The binder covers a largely hydrophobic patch on a Fic family protein from Tenacibaculum finnmarkense, formed by several helices and bordered by strands and loops. The binder itself is a 65-residue miniprotein with three helices.

Target sequence, which may be one domain of the protein: MSSVRNNLNINTSHENVKDIKAKGIGELVTNVQNNFKEELTKETIFKWHQQLLQHENLIEVGKWRTHQEPMQVISGAMGKTKIHFEAPASANVNDEMNHFINWFNTTSPKGEKPIKNAAIRAAIAHLYFESIHPFEDGNGRIGRAIAEKSLLQTLDSPF

Starting binder: MSYEELKKKVKEALKNAPPRPRKHKAGLAEEVARSLGIEDPELREEVIEAARIAVEILEEEEEAQ

At the outset, the binder's first helix rests against target I115, I120 and I124, and the loop that follows reaches toward target W103, Y128 and S131. The second helix runs from target H84 and F85 to H126, while the third lies across target A119, I120, A123 and L127. Each design makes a single edit to the current lead, initially the starting binder, and is compared with it. All structures and binding outcomes here are computational estimates, and none has been measured.

## Design 1: V55I

V55I, in the binder's third helix, is predicted to be neutral. Valine packs against target L127, and isoleucine does the same. Both are branched and hydrophobic, and the extra carbon finds no new partner. The starting binder remains the current lead.

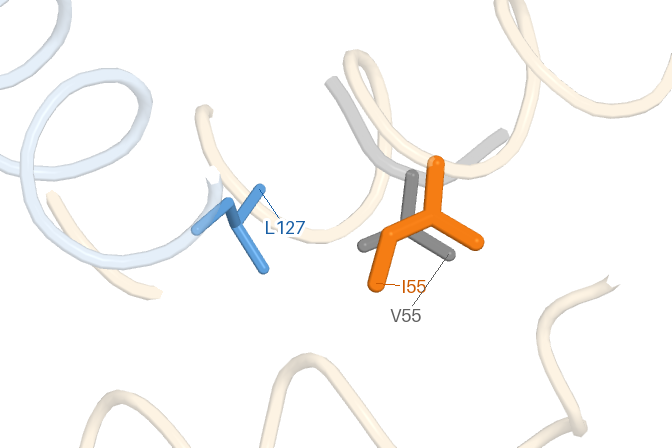
V55I beside target L127, with the old side chain in gray, the new one in orange and the target in blue. In every panel, a dashed line is a polar contact in that particular model; the description keeps to bonds found in a majority of the models.

## Design 2: E46H

E46H, also in the third helix, is expected to reduce affinity sharply and is discarded. The glutamate only grazes target A119, and with histidine the binder can no longer be placed reliably. Losing the charge or adding a rigid ring may matter, but so light a contact does not explain the result.

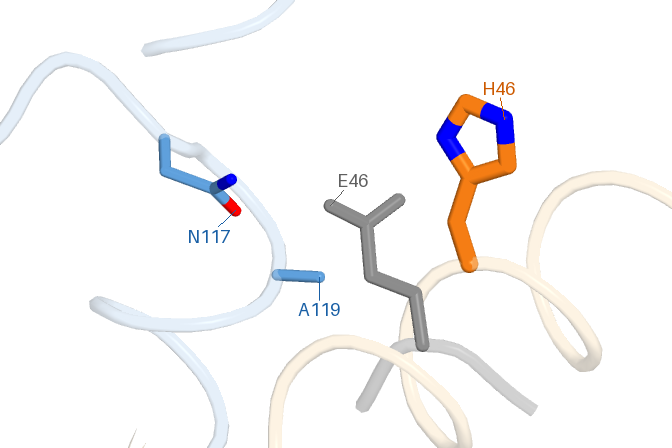
E46H with target N117 and A119.

## Design 3: V10L

V10L, in the first helix, is predicted to be strongly deleterious. Valine sits against target I120, whereas the leucine variant yields no dependable model of the complex. Leucine is just as suited to a hydrophobic surface, so its greater length and different branching are the likelier problem. V10 stays.

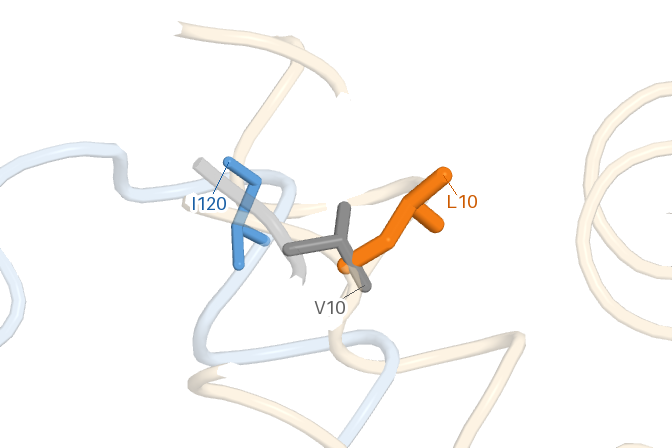
V10L laid onto the earlier pose, next to target I120.

## Design 4: L36W

L36W, in the loop after the second helix, leaves predicted affinity about the same. Leucine packs against target H126 and R144; tryptophan merely brushes R144, and the binder shifts. The large ring seems to be accommodated without being put to use, and the edit is not kept.

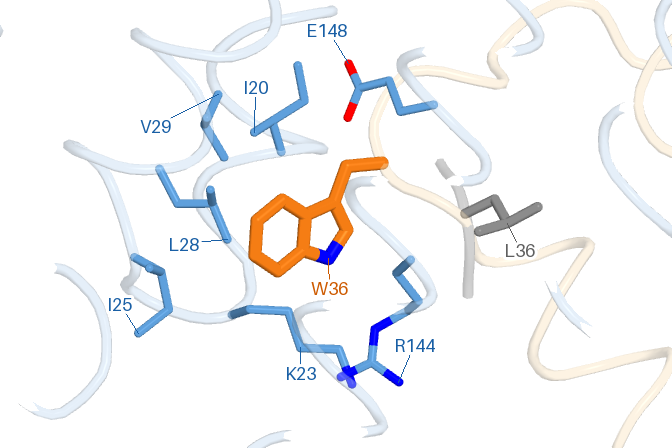
L36W with the old binder laid onto the new pose, among target residues including I25, L28, R144 and E148.

## Design 5: E31L

E31L, in the second helix, is predicted to be beneficial. The glutamate has no consistent partner, but leucine packs against target F85 and E130. A nonpolar side chain plausibly suits the phenyl ring and avoids placing a negative charge near E130. Binder L28 and V32 also gain contact with target L127, and S35 forms a backbone hydrogen bond with target R144, which binder L36 stops touching. This design becomes the current lead.

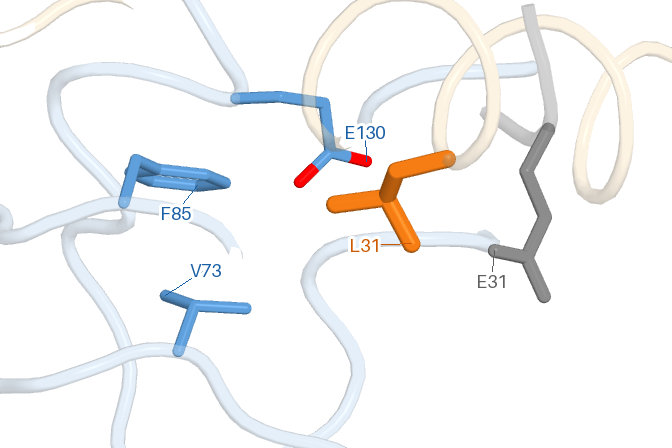
E31L with the old binder laid onto the new pose, near target V73, F85 and E130.

## Design 6: A17V

A17V, in the loop after the first helix, is predicted to be neutral. Alanine contacts target Y128, and valine reaches W103 as well, while binder R20 gains a hydrogen bond to target S131. These additions bring no clear computed benefit, so A17 is retained.

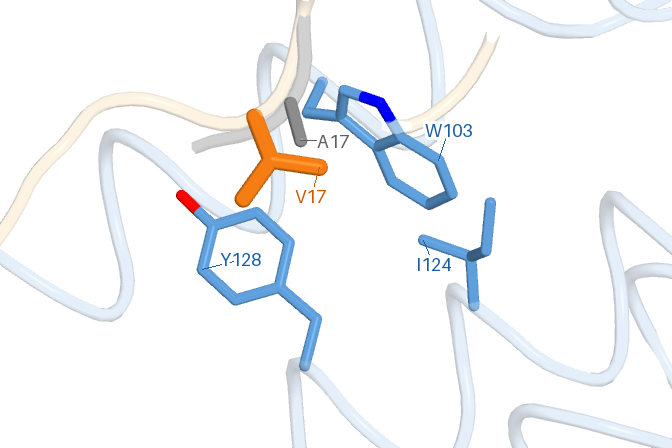
A17V with target W103, I124 and Y128.

## Design 7: E39K

E39K, in the loop before the third helix, is expected to make little difference to affinity. Neither side chain holds a steady contact with the target, which may be why reversing the charge is tolerated. The backbone hydrogen bond between binder S35 and target R144 disappears without evident cost. The current lead is unchanged.

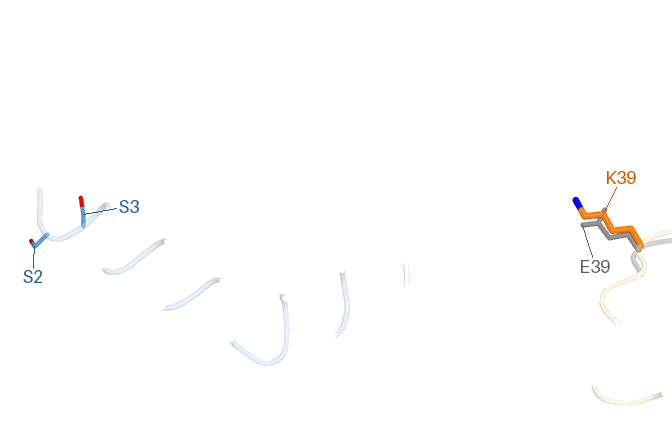
E39K with target S2 and S3.

## Design 8: L58N

L58N, late in the third helix, is predicted to be highly deleterious and is dropped. The leucine has no persistent target contact, yet the asparagine variant has no well-defined binding position. Interface contacts do not account for this. Asparagine is polar and forms helices poorly, so it may weaken the binder's own fold.

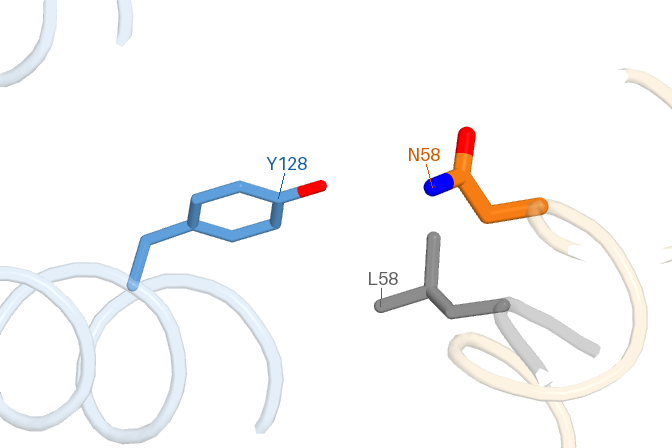
L58N laid onto the earlier pose, near target Y128.

## Design 9: P18S

P18S, in the first loop, has a neutral predicted effect. Proline packs against target H99, W103 and Y128, whereas serine only skims H99 and W103. Binder P21 and A51 also lose contacts, while E30 gains one with target I83. The proline's packing appears dispensable here, but replacing it offers no advantage, and it stays.

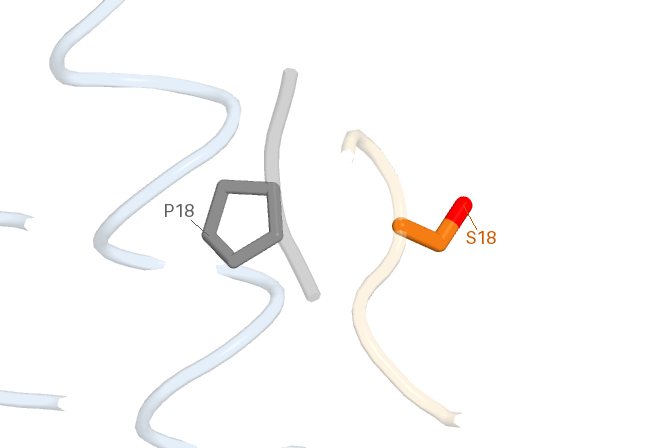
P18S with the old binder laid onto the new pose, and no target residue close enough to be drawn.

## Design 10: K25M

K25M, near the start of the second helix, is expected to enhance affinity. Lysine lies against target H84 and F85, but methionine makes no stable contact, and the gain appears elsewhere, between binder N16 and target K113. These contacts do not readily explain the improvement, though removing a charge from beside a hydrophobic surface may help. The current lead now carries E31L and K25M.

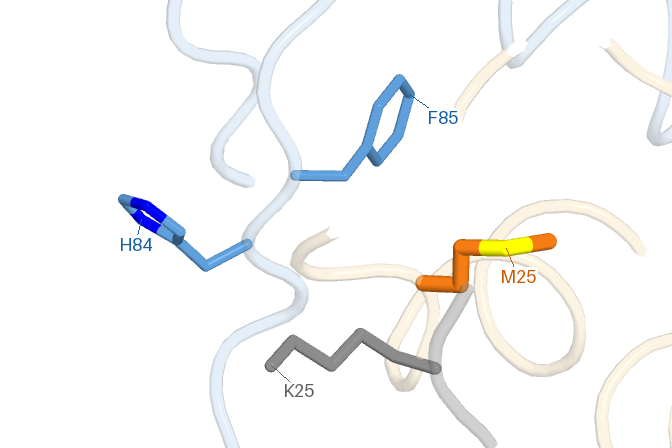
K25M with target H84 and F85.

## Design 11: L14F

L14F, in the first helix, is predicted to be deleterious. Phenylalanine contacts target I124 just as leucine does, so no partner is lost. The broad, flat ring probably fits the available space less well than an aliphatic side chain. L14 is kept.

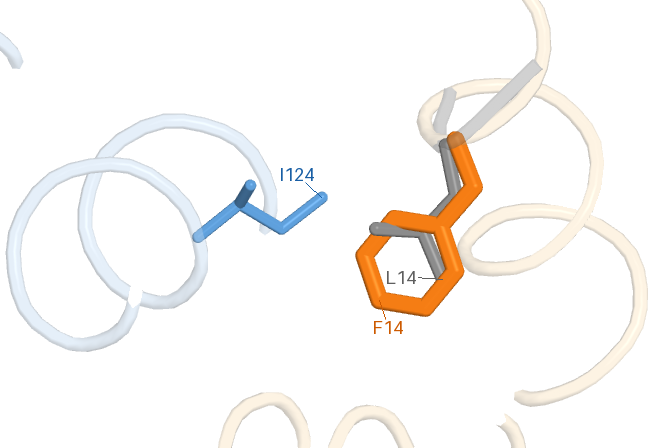
L14F against target I124.

## Design 12: L31I

L31I, in the second helix, is predicted to be neutral. In the current lead, leucine touches target I83, F85 and E130; isoleucine keeps F85 and E130 and trades I83 for H84. Binder L36 loses contact with target H126. Hydrophobic character seems to matter more at position 31 than exact branching, and leucine is carried forward.

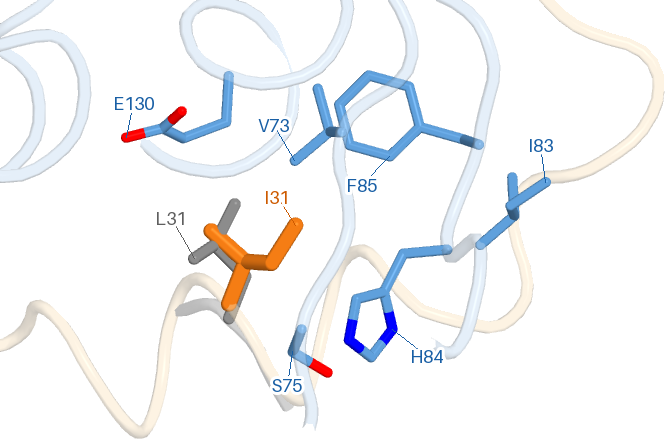
L31I among target V73, S75, I83, H84, F85 and E130.

## Design 13: G27I

G27I, in the second helix, is expected to enhance affinity. Glycine scarcely reaches target I83 and H84, while isoleucine packs against both. It probably fills empty space beside this strand, and replacing a flexible glycine may also steady the helix. Binder R22 and M25 now contact target F85, while L31 no longer does. G27I joins E31L and K25M in the current lead.

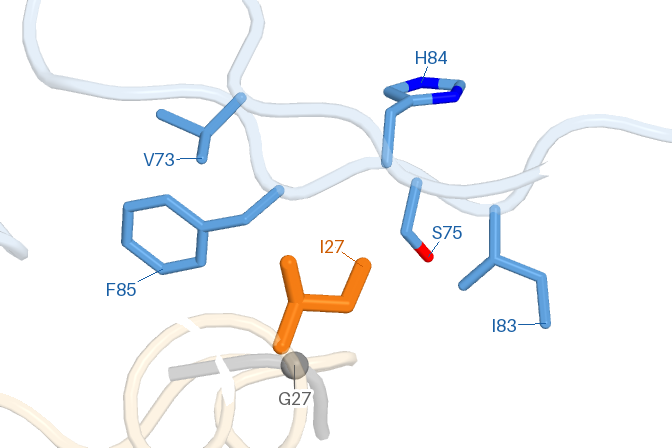
G27I among target V73, S75, I83, H84 and F85.

## Design 14: L28M

L28M, at the next position along the helix, is predicted to be strongly deleterious. Leucine packs against target F85, E130 and S131; methionine exchanges S131 for L127. Other contacts fall away: binder K9 with target I120, binder L31 with target E130, and the backbone hydrogen bond between binder N16 and target W103. The longer, unbranched side chain may seat the binder less well. The edit is rejected.

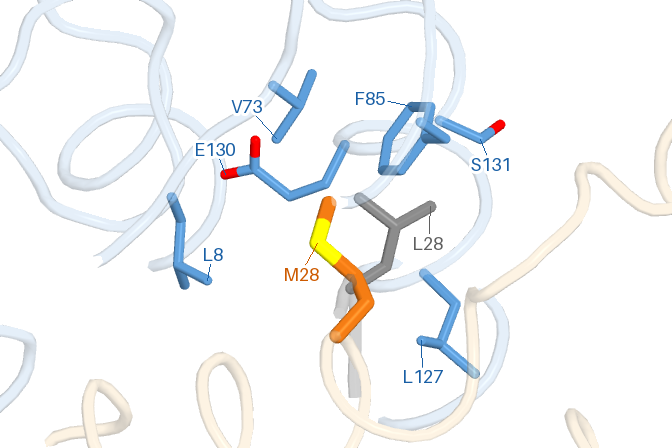
L28M with target residues including F85, L127, E130 and S131.

## Design 15: L14Q

L14Q is expected to reduce affinity greatly. Leucine packs against target I124, but with glutamine the position of the whole binder becomes uncertain. The two are similar in size, which suggests that a polar amide is a poor match for this hydrophobic site. The current lead stands.

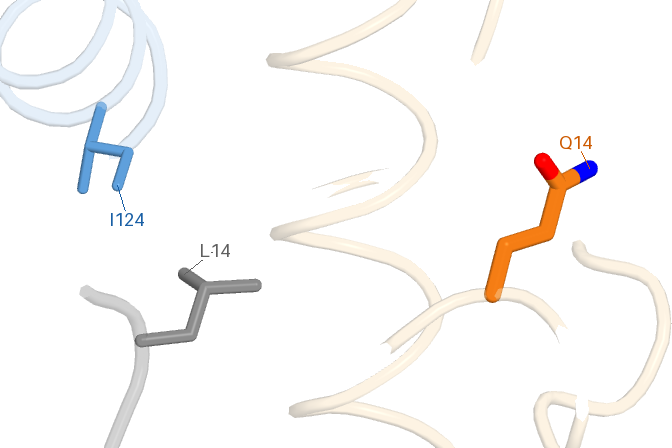
L14Q laid onto the earlier pose, beside target I124.

## Design 16: A17V

A17V, now made alongside K25M and G27I, is predicted to be deleterious and is not adopted. Valine turns alanine's faint contacts with target W103 and Y128 into real packing, and binder R20 again hydrogen-bonds to target S131. However, the binder shifts: its N16 loses target W103 and K113, and P18 replaces P19 against target Y128. The edit was neutral earlier, so its cost probably depends on the loop contacts it displaces.

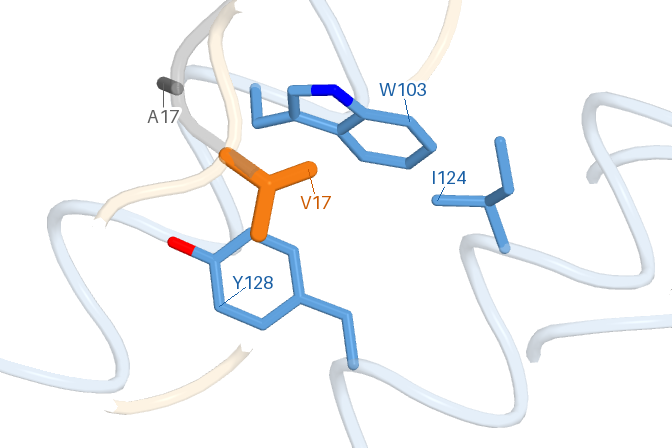
A17V in the later background, with target W103, I124 and Y128.

## Design 17: L28S

For L28S, the predicted effect is severely deleterious. Serine keeps none of leucine's packing against target F85, E130 and S131. The binder moves, making some new contacts but losing those of N16, P19 and R22 with target W103, Y128 and F85, respectively. Taken with L28M, this suggests that the site needs both the bulk and the shape of leucine, which stays.

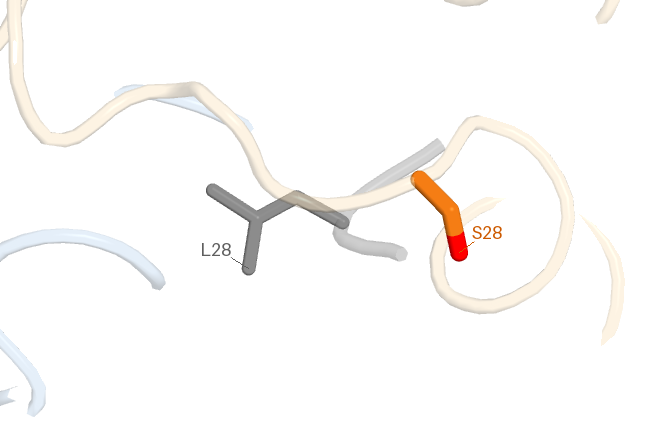
L28S with the old binder laid onto the new pose, and no target residue near enough to be drawn.

## Design 18: L14A

L14A is expected to cause a large drop in affinity and is set aside. Leucine's packing against target I124 gives way to a complex that cannot be modelled with confidence. Alanine probably leaves a gap. With phenylalanine and glutamine also unfavorable, position 14 appears to need a medium-sized aliphatic side chain.

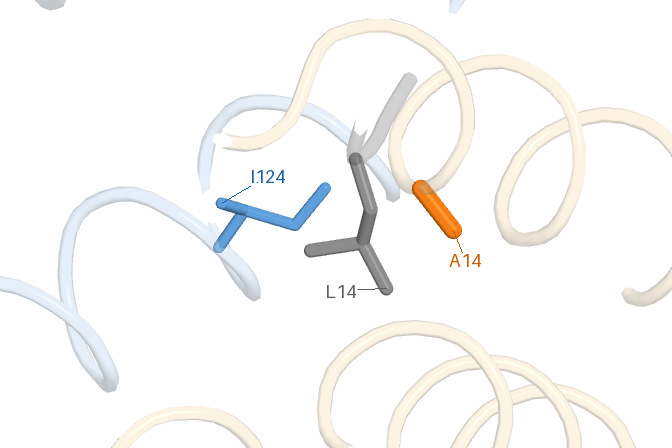
L14A laid onto the earlier pose, beside target I124.

## Design 19: A50T

A50T, in the third helix, is predicted to be strongly deleterious. Alanine packs against target I120, and the threonine variant has no convincing bound arrangement. A branched side chain bearing a hydroxyl may be too large or too polar for this close contact between helices. A50 is retained.

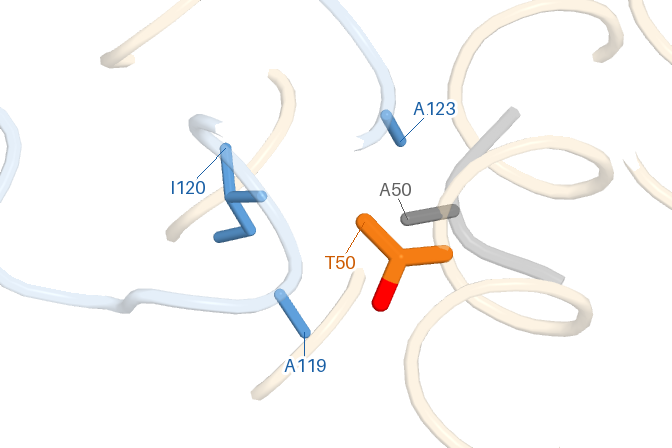
A50T with target A119, I120 and A123.

## The resulting binder

The best design overall is design 13, which combines K25M, G27I and E31L, all in the second helix. Its interface is modelled with confidence, and it is predicted to bind far better than the starting binder.

Final binder: MSYEELKKKVKEALKNAPPRPRKHMAILAELVARSLGIEDPELREEVIEAARIAVEILEEEEEAQ

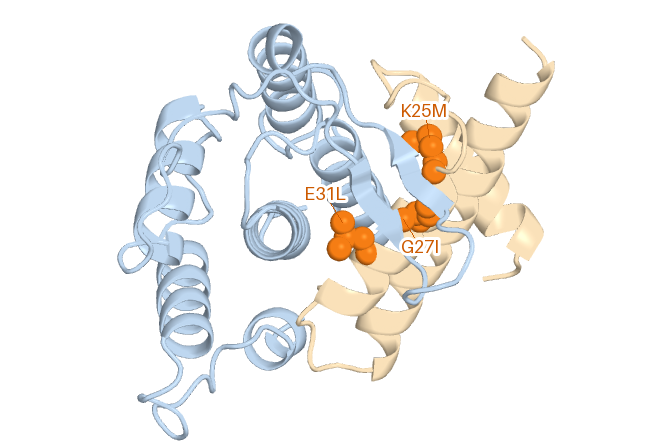
The final complex, with the target in pale blue, the binder in pale orange and the side chains that differ from the start as orange spheres.

Against the target's helices, the predictions favor closely fitted hydrophobic side chains. Binder V10 and A50 meet target I120, supported by L6 and K9, while binder L14 meets target I124. Binder V47 covers target A119 and A123, and V32, A51 and V55 cover target L127, with isoleucine also acceptable at 55. Enlarging positions 10 or 50 is disfavored, as is making 14 aromatic, polar or small.

Around target I83, H84, F85 and E130, the predictions favor a nonpolar face on the binder's second helix: methionine over lysine at 25, isoleucine over glycine at 27, and leucine or isoleucine over glutamate at 31. Position 28 prefers leucine to either methionine or serine.

At the edges, binder positions 18, 36 and 39 tolerate the changes tried, whereas alanine is favored at 17 once binder N16 engages target W103 and K113. The predictions also favor keeping binder E46 and L58, although neither owes its importance to any obvious target contact.